A binder at this site on phosphohistidine phosphatase SixA, from a Halieaceae bacterium, had to fit a largely polar surface made mostly of loops. Arginines lay among acidic residues, so a side chain drawn to one neighbour could be repelled by the next.

Target sequence: MILTLWRHGEAELSRSDRQRALSPLGREHSQMMAGSYEQWRSRTGIAPVAAVFFSPYRRTRETAELLADAIQPERLEVLEALAPGARPESFTEEQFDANRHVILVSHQPFVSQAISYWADDATLAPLAPGGYSALEVLSLQRGGVSPLRHCPYPRAVIYEDSV

Starting minibinder, 89 residues: PTEEEIDKQSELVIELLEKIKTKEGFDKIVKKLKEKKGKYVEREIKKLEILHEKYMKEKTEENKNRLKRAMGEILHDMYYGGNVNLADL

The predicted pose of the binder on its target:
């Protein structure tokens, strides 16, 4: 199984966190990163994306919709467990198709905590907005995954976010 | 957290974002964020410092909004992560 953790793109400010939309830059980065992901998947002969799950927040839904435009998953669905406050210990392989390719669109700190916990590797760079990490899953437990592709920074932002 | 608690935290974020219009206000918030250890925090703070310097050099609406969005994002994320109580900032 391939499981990709994807941080939503940069979002606007709002008095309601749930209603924060993607900024123009957040949309642009998400579109570019989605295109790059599909090119990588196709070039390497990886199975098509079966599902994109997203948090019920506007910024994660909008990110997932932009992903779907490029990636064409079989399913595009909300998953409440991805809302802010998600924890890696709450997820099991049985929640996802074990022989499938799945993308989870969610929030910091969860997306970076999950990657570090499942890979048992604290050296992986945390995801910036619009960043992702594709993981090969043997088991959704500590040390049960291997990173396939770690793209923590949107390509267009690299010059401005170089650290 | 309840939706009401989340909305109260969103109001606090907006209030805190008024403080970053000055170097002093920005530096005070960043000092407290730096007390929260972790490579996520370190990377986000470096981004904030770059955006703040750009805003102080050229005070356009675009530069202000980019800084405010980035600061707002880290404050929300740290709240959801249990790392900070925004009322203490």
């Amino acid at each position: 199984m391939i499981l990709t953790l994807w941080r939503h793109g940069e979002a606007e400010l709002s008095r309601s966190d749930r209603q924060r939309a993607l900024s123009p830059l957040g949309r642009e980065h998400s579109q570019m990163m989605a295109g790059s992901y599909e090119q990588w998947r196709s070039r390497t002969g990886i199975a098509p994306v079966a599902a994109v799950f997203f948090s019920p927040y506007r910024r994660t839904r909008e990110t997932a919709e932009l992903l779907a435009d490029a990636i064409q998953p079989e399913r595009l669905e909300v998953l409440e467990a991805l809302a802010p406050g998600a924890r890696p210990e709450s997820f099991t392989e049985e929640q996802f198709d074990a022989n499938r390719h799945v993308i989870l669109v969610s929030h910091q700190p969860f997306v970076s905590q999950a990657i570090s916990y499942w890979a048992d590797d604290a050296t992986l760079a945390p995801l910036a907005p619009g960043g992702y990490s594709a993981l090969e899953v043997l088991s959704l437990q500590r040390g049960g995954v291997s990173p396939l592709r770690h793209c923590p920074y949107p390509r267009a932002v690299i010059y401005e976010d170089s650290v | 957290p309840t939706e009401e608690e989340i909305d109260k935290q969103s109001e606090l974020v907006i209030e805190l974002l008024e403080k970053i219009k000055t170097k002093e206000g920005f530096d005070k918030i960043v000092k407290k964020l730096k007390e929260k250890k972790g490579k996520y925090v370190e990377r986000e703070i470096k981004k904030l410092e770059i955006l703040h310097e750009k805003y102080m050099k050229e005070k356009t609406e675009e530069n202000k909004n980019r800084l405010k969005r980035a600061m707002g994002e880290i404050l929300h994320d740290m709240y959801y992560g249990g790392n900070v109580n925004l009322a203490d900032l």

All structures and effects on binding here were computed, so they are plausible estimates rather than measurements.

At the start, the binder's helix 1 lay against target L13 and R15, while helix 3 reached target R7, Q108 and P126. Helix 4 formed salt bridges with both acidic and basic target residues, including E10, E12, R7 and R20.

## Variant 1: K37Q

K37Q gave a poorer predicted binder than the starting design, which remained the current lead. Neither lysine nor glutamine at this loop position held a steady contact with the target. Contacts appeared elsewhere, including binder I6 and D7 with target D17, so the interface did not explain the decline.

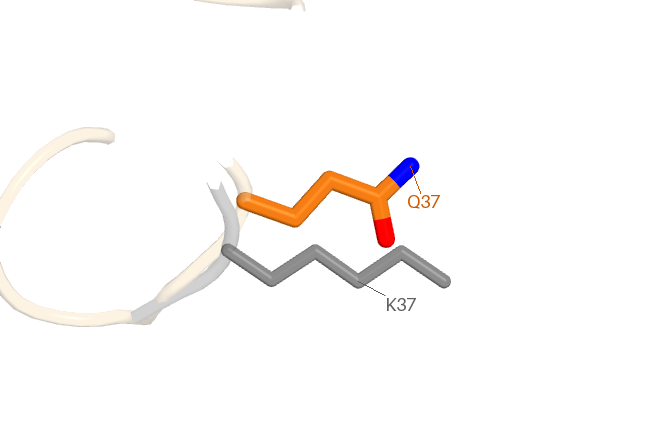
Binder edit K37Q, with the old side chain gray and the new one orange; target residues, blue in close-ups, are too distant to appear here. These views use one predicted model apiece and draw its polar contacts as dashes; the description keeps to bonds found in a majority of the models.

## Variant 2: K47E

With K47E, in helix 3, the design became a better predicted binder, and the edit was kept. The lysine had only grazed target P129 and D161, and the glutamate had no lasting partner. Reversing the charge may have suited the site's many arginines at a distance, but no direct contact accounted for the gain.

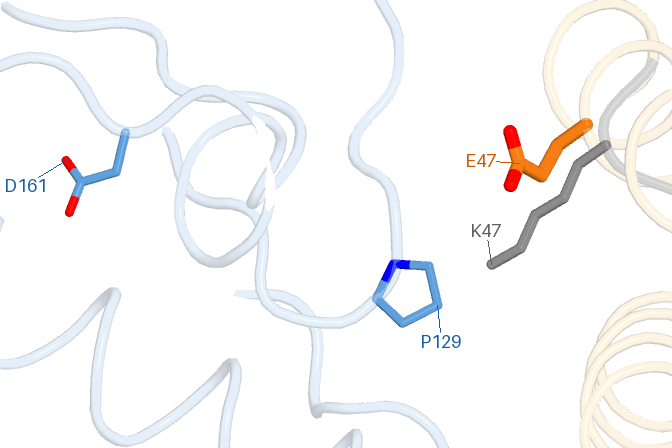
Binder edit K47E beside target P129 and D161.

## Variant 3: S10K

S10K produced a far poorer predicted binder than the current lead. The small helix 1 serine had rested against target R15, whereas the lysine variant could not be placed on the target with confidence. A long, positive side chain may have both crowded this loop and repelled its arginine.

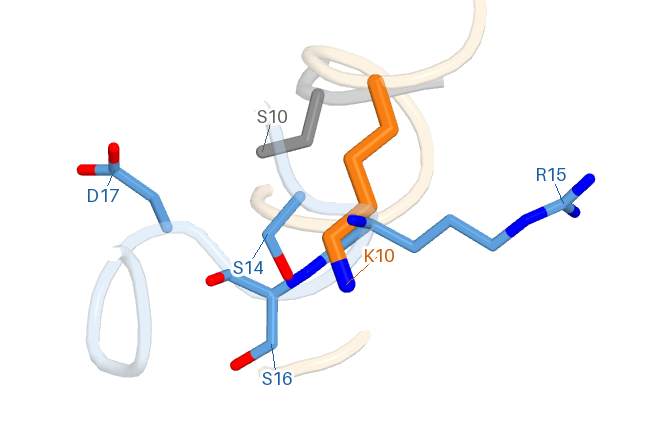
Binder edit S10K, laid onto the earlier design's pose, with target S14, R15, S16 and D17.

## Variant 4: H76L

H76L, in helix 4, made a better predicted binder and joined K47E in the current lead. Histidine had touched target D17 and R20, while leucine touched only R20, perhaps fitting better against the nonpolar stem of that arginine. Elsewhere, binder D7 and E11 met target S16 and R15 respectively, and binder K39 gained a hydrogen bond to the backbone of target T123.

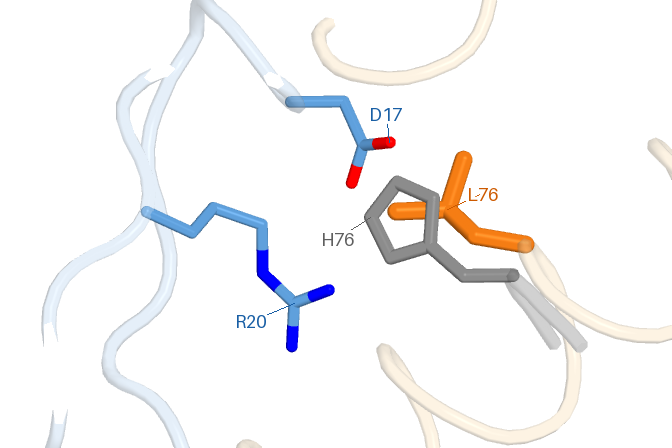
Binder edit H76L with target D17 and R20.

## Variant 5: E11Q

E11Q left predicted binding essentially unchanged and was not adopted. The helix 1 glutamate had lain against target R15, which the glutamine only brushed. Despite the neighbouring arginine, a negative charge here apparently contributed little.

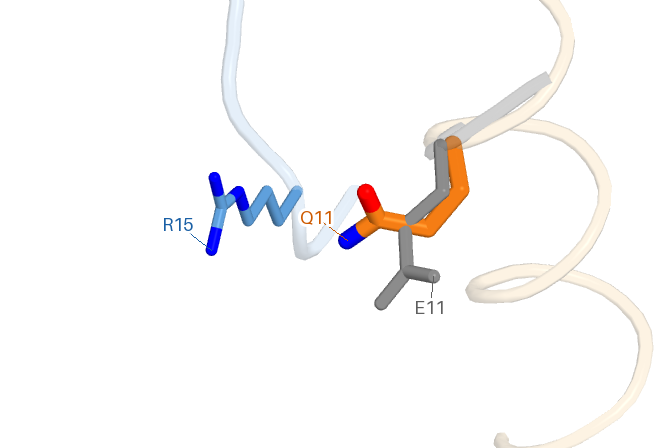
Binder edit E11Q next to target R15.

## Variant 6: N63R and L86A

Together, N63R and L86A yielded a much poorer predicted binder, and the current lead stood. Neither binder N63, in helix 4, nor L86, in a loop, had been in steady contact with the target, yet the variant had no reliable modelled placement. The contacts offered no explanation, and this variant could not separate the two edits.

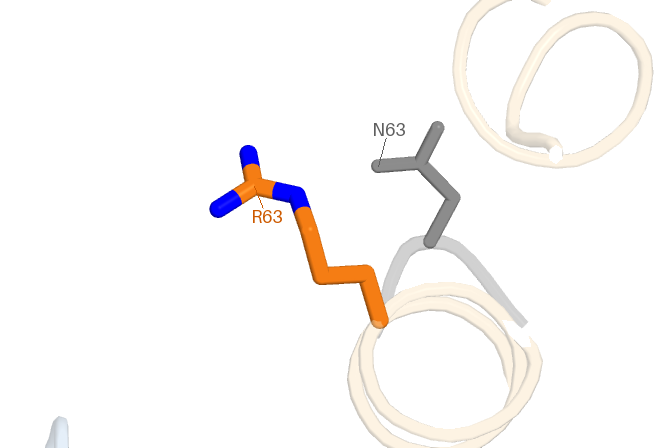
Binder edit N63R, laid onto the earlier design's pose, with no target residue near enough to draw.

## Variant 7: S10N and E73W

The design carrying S10N and E73W was a far poorer predicted binder. In helix 4, E73 had formed a hydrogen bond with target H8 and a salt bridge with target R20. Tryptophan lay against target A128 and P129 instead, and the binder shifted. In helix 1, asparagine traded the serine's contact with target R15 for hydrogen bonds to target D17 and the backbone of S14.

Binder K39 also lost its hydrogen bonds to the target backbone. Removing a well-paired charge was a plausible cause of the decline, but neither edit was tested alone.

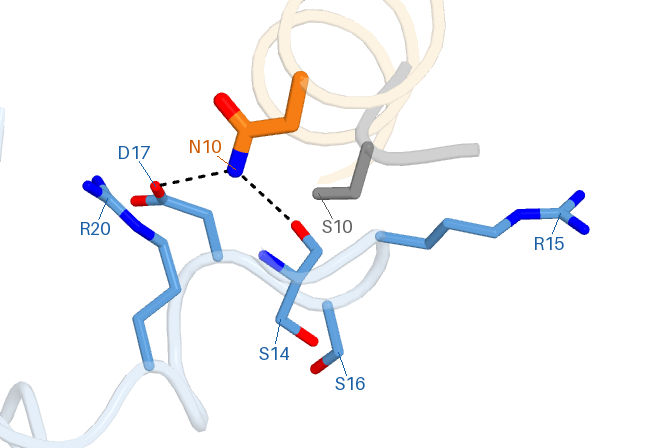
Binder edit S10N among target S14, R15, S16, D17 and R20.

## Variant 8: Y40T

A poorer predicted binder resulted from Y40T, so tyrosine stayed. This helix 3 residue had spanned target Q108, P109 and P126, and threonine no longer reached P109. Aromatic rings sit well against proline, and the shorter side chain probably covered too little of this patch.

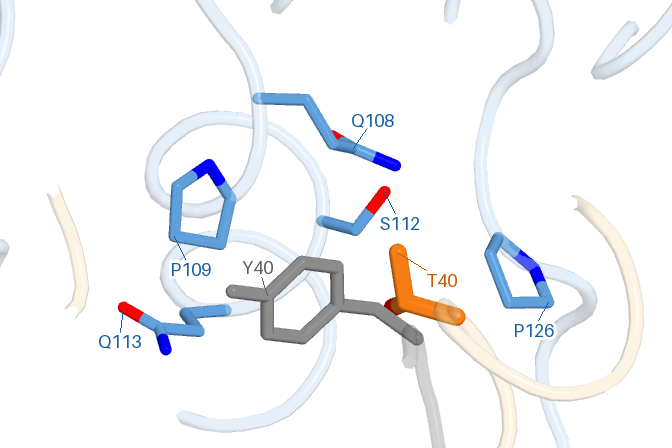
Binder edit Y40T with target Q108, P109, S112, Q113 and P126.

## Variant 9: E44D

E44D, in helix 3, made neither a better nor a poorer predicted binder and was set aside. Aspartate preserved the salt bridge with target R7 but gave up the hydrogen bond to target Q108. Nearby, binder Y40 gained contacts as K39 lost some. The charge seemed to matter more than the length of the side chain.

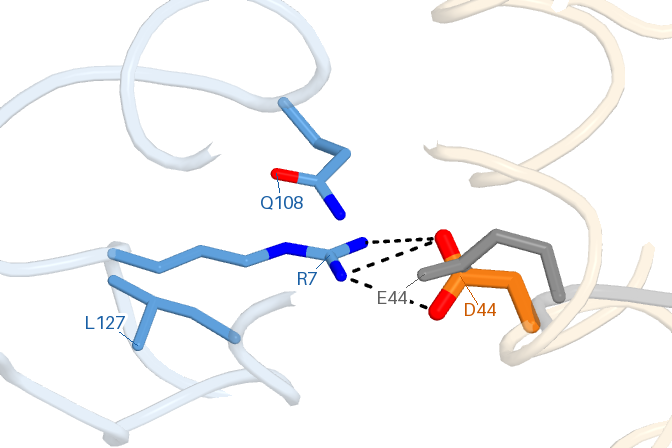
Binder edit E44D with target R7, Q108 and L127.

## Variant 10: L17D

The L17D variant was a poorer predicted binder than the current lead. Leucine in helix 1 had made a hydrophobic contact with target L13, while aspartate found no steady partner. A short, charged side chain was probably ill suited to this nonpolar spot. Contacts also rearranged around binder K39 and Y40.

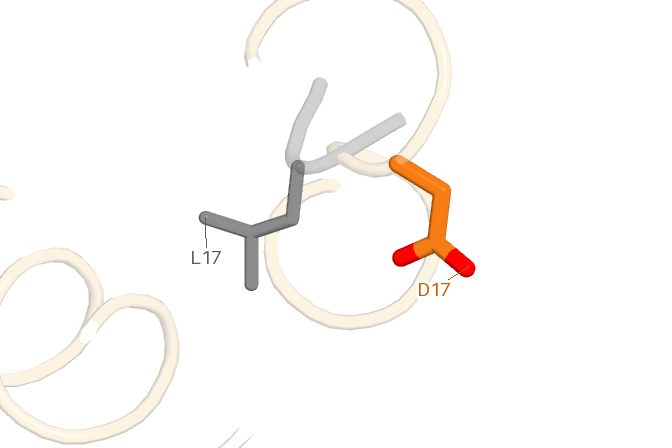
Binder edit L17D, with the old binder laid onto the new pose and no target residue close enough to show.

## Variant 11: R69P

R69P led to a poorer predicted binder and was dropped. The arginine had formed salt bridges with target E10 and E12 and also touched A11 and S23. Proline retained only a contact with target E10. Since proline lacks a backbone amide hydrogen, it may have disturbed helix 4 as well as removing the charge pairing.

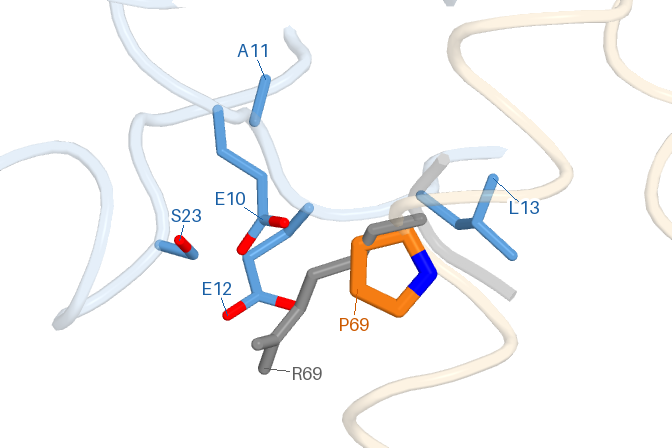
Binder edit R69P with target E10, A11, E12, L13 and S23.

## Variant 12: D7S and L76D

Combining D7S with L76D made a much poorer predicted binder, with no dependable placement on the target. Binder D7, in helix 1, had rested on target S16, and binder L76 on target R20. Aspartate at 76 could in principle pair with that arginine, but it removed nonpolar surface and may have been repelled by target D17. Either edit could have been responsible.

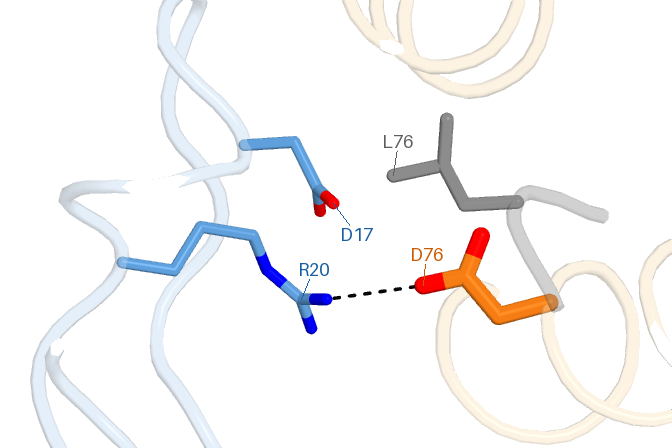
Binder edit L76D near target D17 and R20.

## Variant 13: E35A and L86A

E35A with L86A gave a better predicted binder, and both entered the current lead. Neither position, in helix 2 and a loop respectively, held a steady target contact before or after. Binder I14 newly touched target S14, but the cause of the gain was unclear, and neither edit could take sole credit. L86A being tolerated here suggested that N63R had been the liability in variant 6.

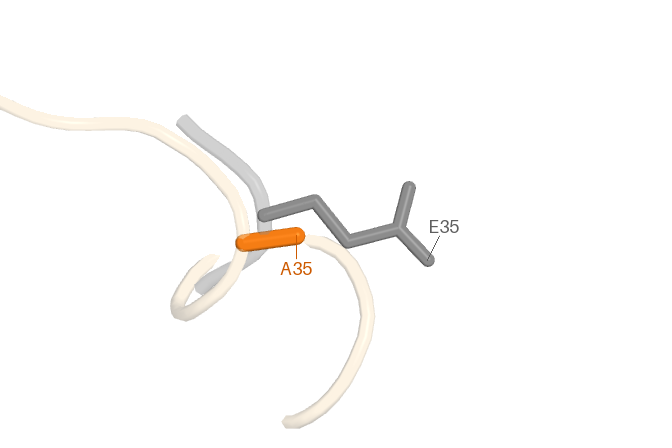
Binder edit E35A, with no target residue within drawing range.

## Variant 14: K21Q and E44D

K21Q plus E44D produced a comparable predicted binder, leaving the current lead in place. Position 21, in helix 1, had no steady target contact with either side chain, and aspartate at 44 again held the salt bridge with target R7. Binder Y40 exchanged target Q108 for S112 and Q113 without an evident net cost.

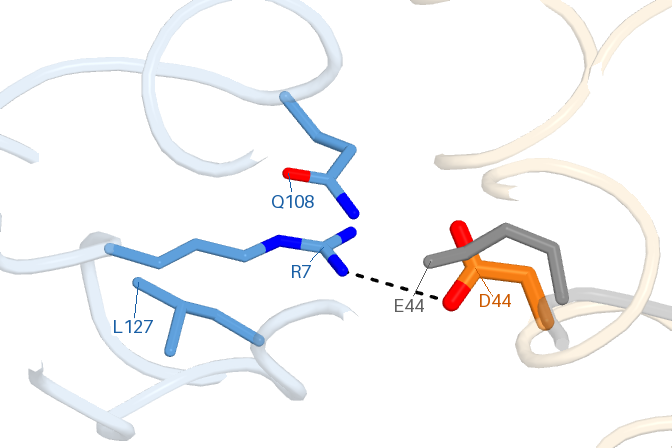
Binder edit E44D beside target R7, Q108 and L127.

## Variant 15: K21Q

On its own, K21Q made no appreciable difference to predicted binding and was not kept. Neither lysine nor glutamine engaged the target consistently, suggesting that this charge was dispensable and had not masked an effect of E44D in variant 14.

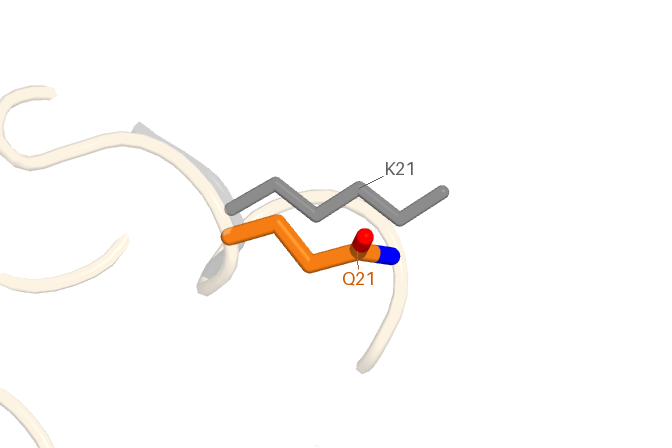
Binder edit K21Q, with no target residue close enough to appear.

## The resulting design and what the site favored

The best design overall was variant 13, carrying E35A, K47E, H76L and L86A. It was a far better predicted binder than the start, with a confidently modelled interface.

Final sequence: PTEEEIDKQSELVIELLEKIKTKEGFDKIVKKLKAKKGKYVEREIKELEILHEKYMKEKTEENKNRLKRAMGEILLDMYYGGNVNAADL

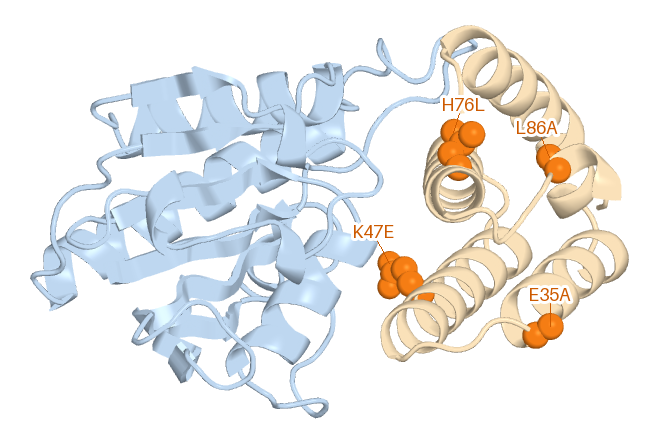
The whole final complex, with the target pale blue, the binder pale orange and side chains that differ from the start as orange spheres.

The predictions favored matching the target's charges locally. That meant arginine at binder position 69 for target E10 and E12, and an acid of either length at 44 for target R7. Glutamate at 73 probably belonged with these, facing target H8 and R20, although it was only changed in a paired edit.

Around those charges, they favored leucine at binder position 17 against target L13, leucine at 76 against target R20, and tyrosine at 40 across target P109 and P126. A small serine suited position 10, beside target R15. Away from steady contacts, glutamate at 47 and the alanine pair at 35 and 86 were preferred for uncertain reasons.

The predictions argued against lysine at binder position 10, aspartate at 17, a short side chain at 40, proline at 69 and, without a clear cause, glutamine at 37. Arginine at 63, tryptophan at 73 and aspartate at 76 also warranted caution, though each was seen only alongside another edit.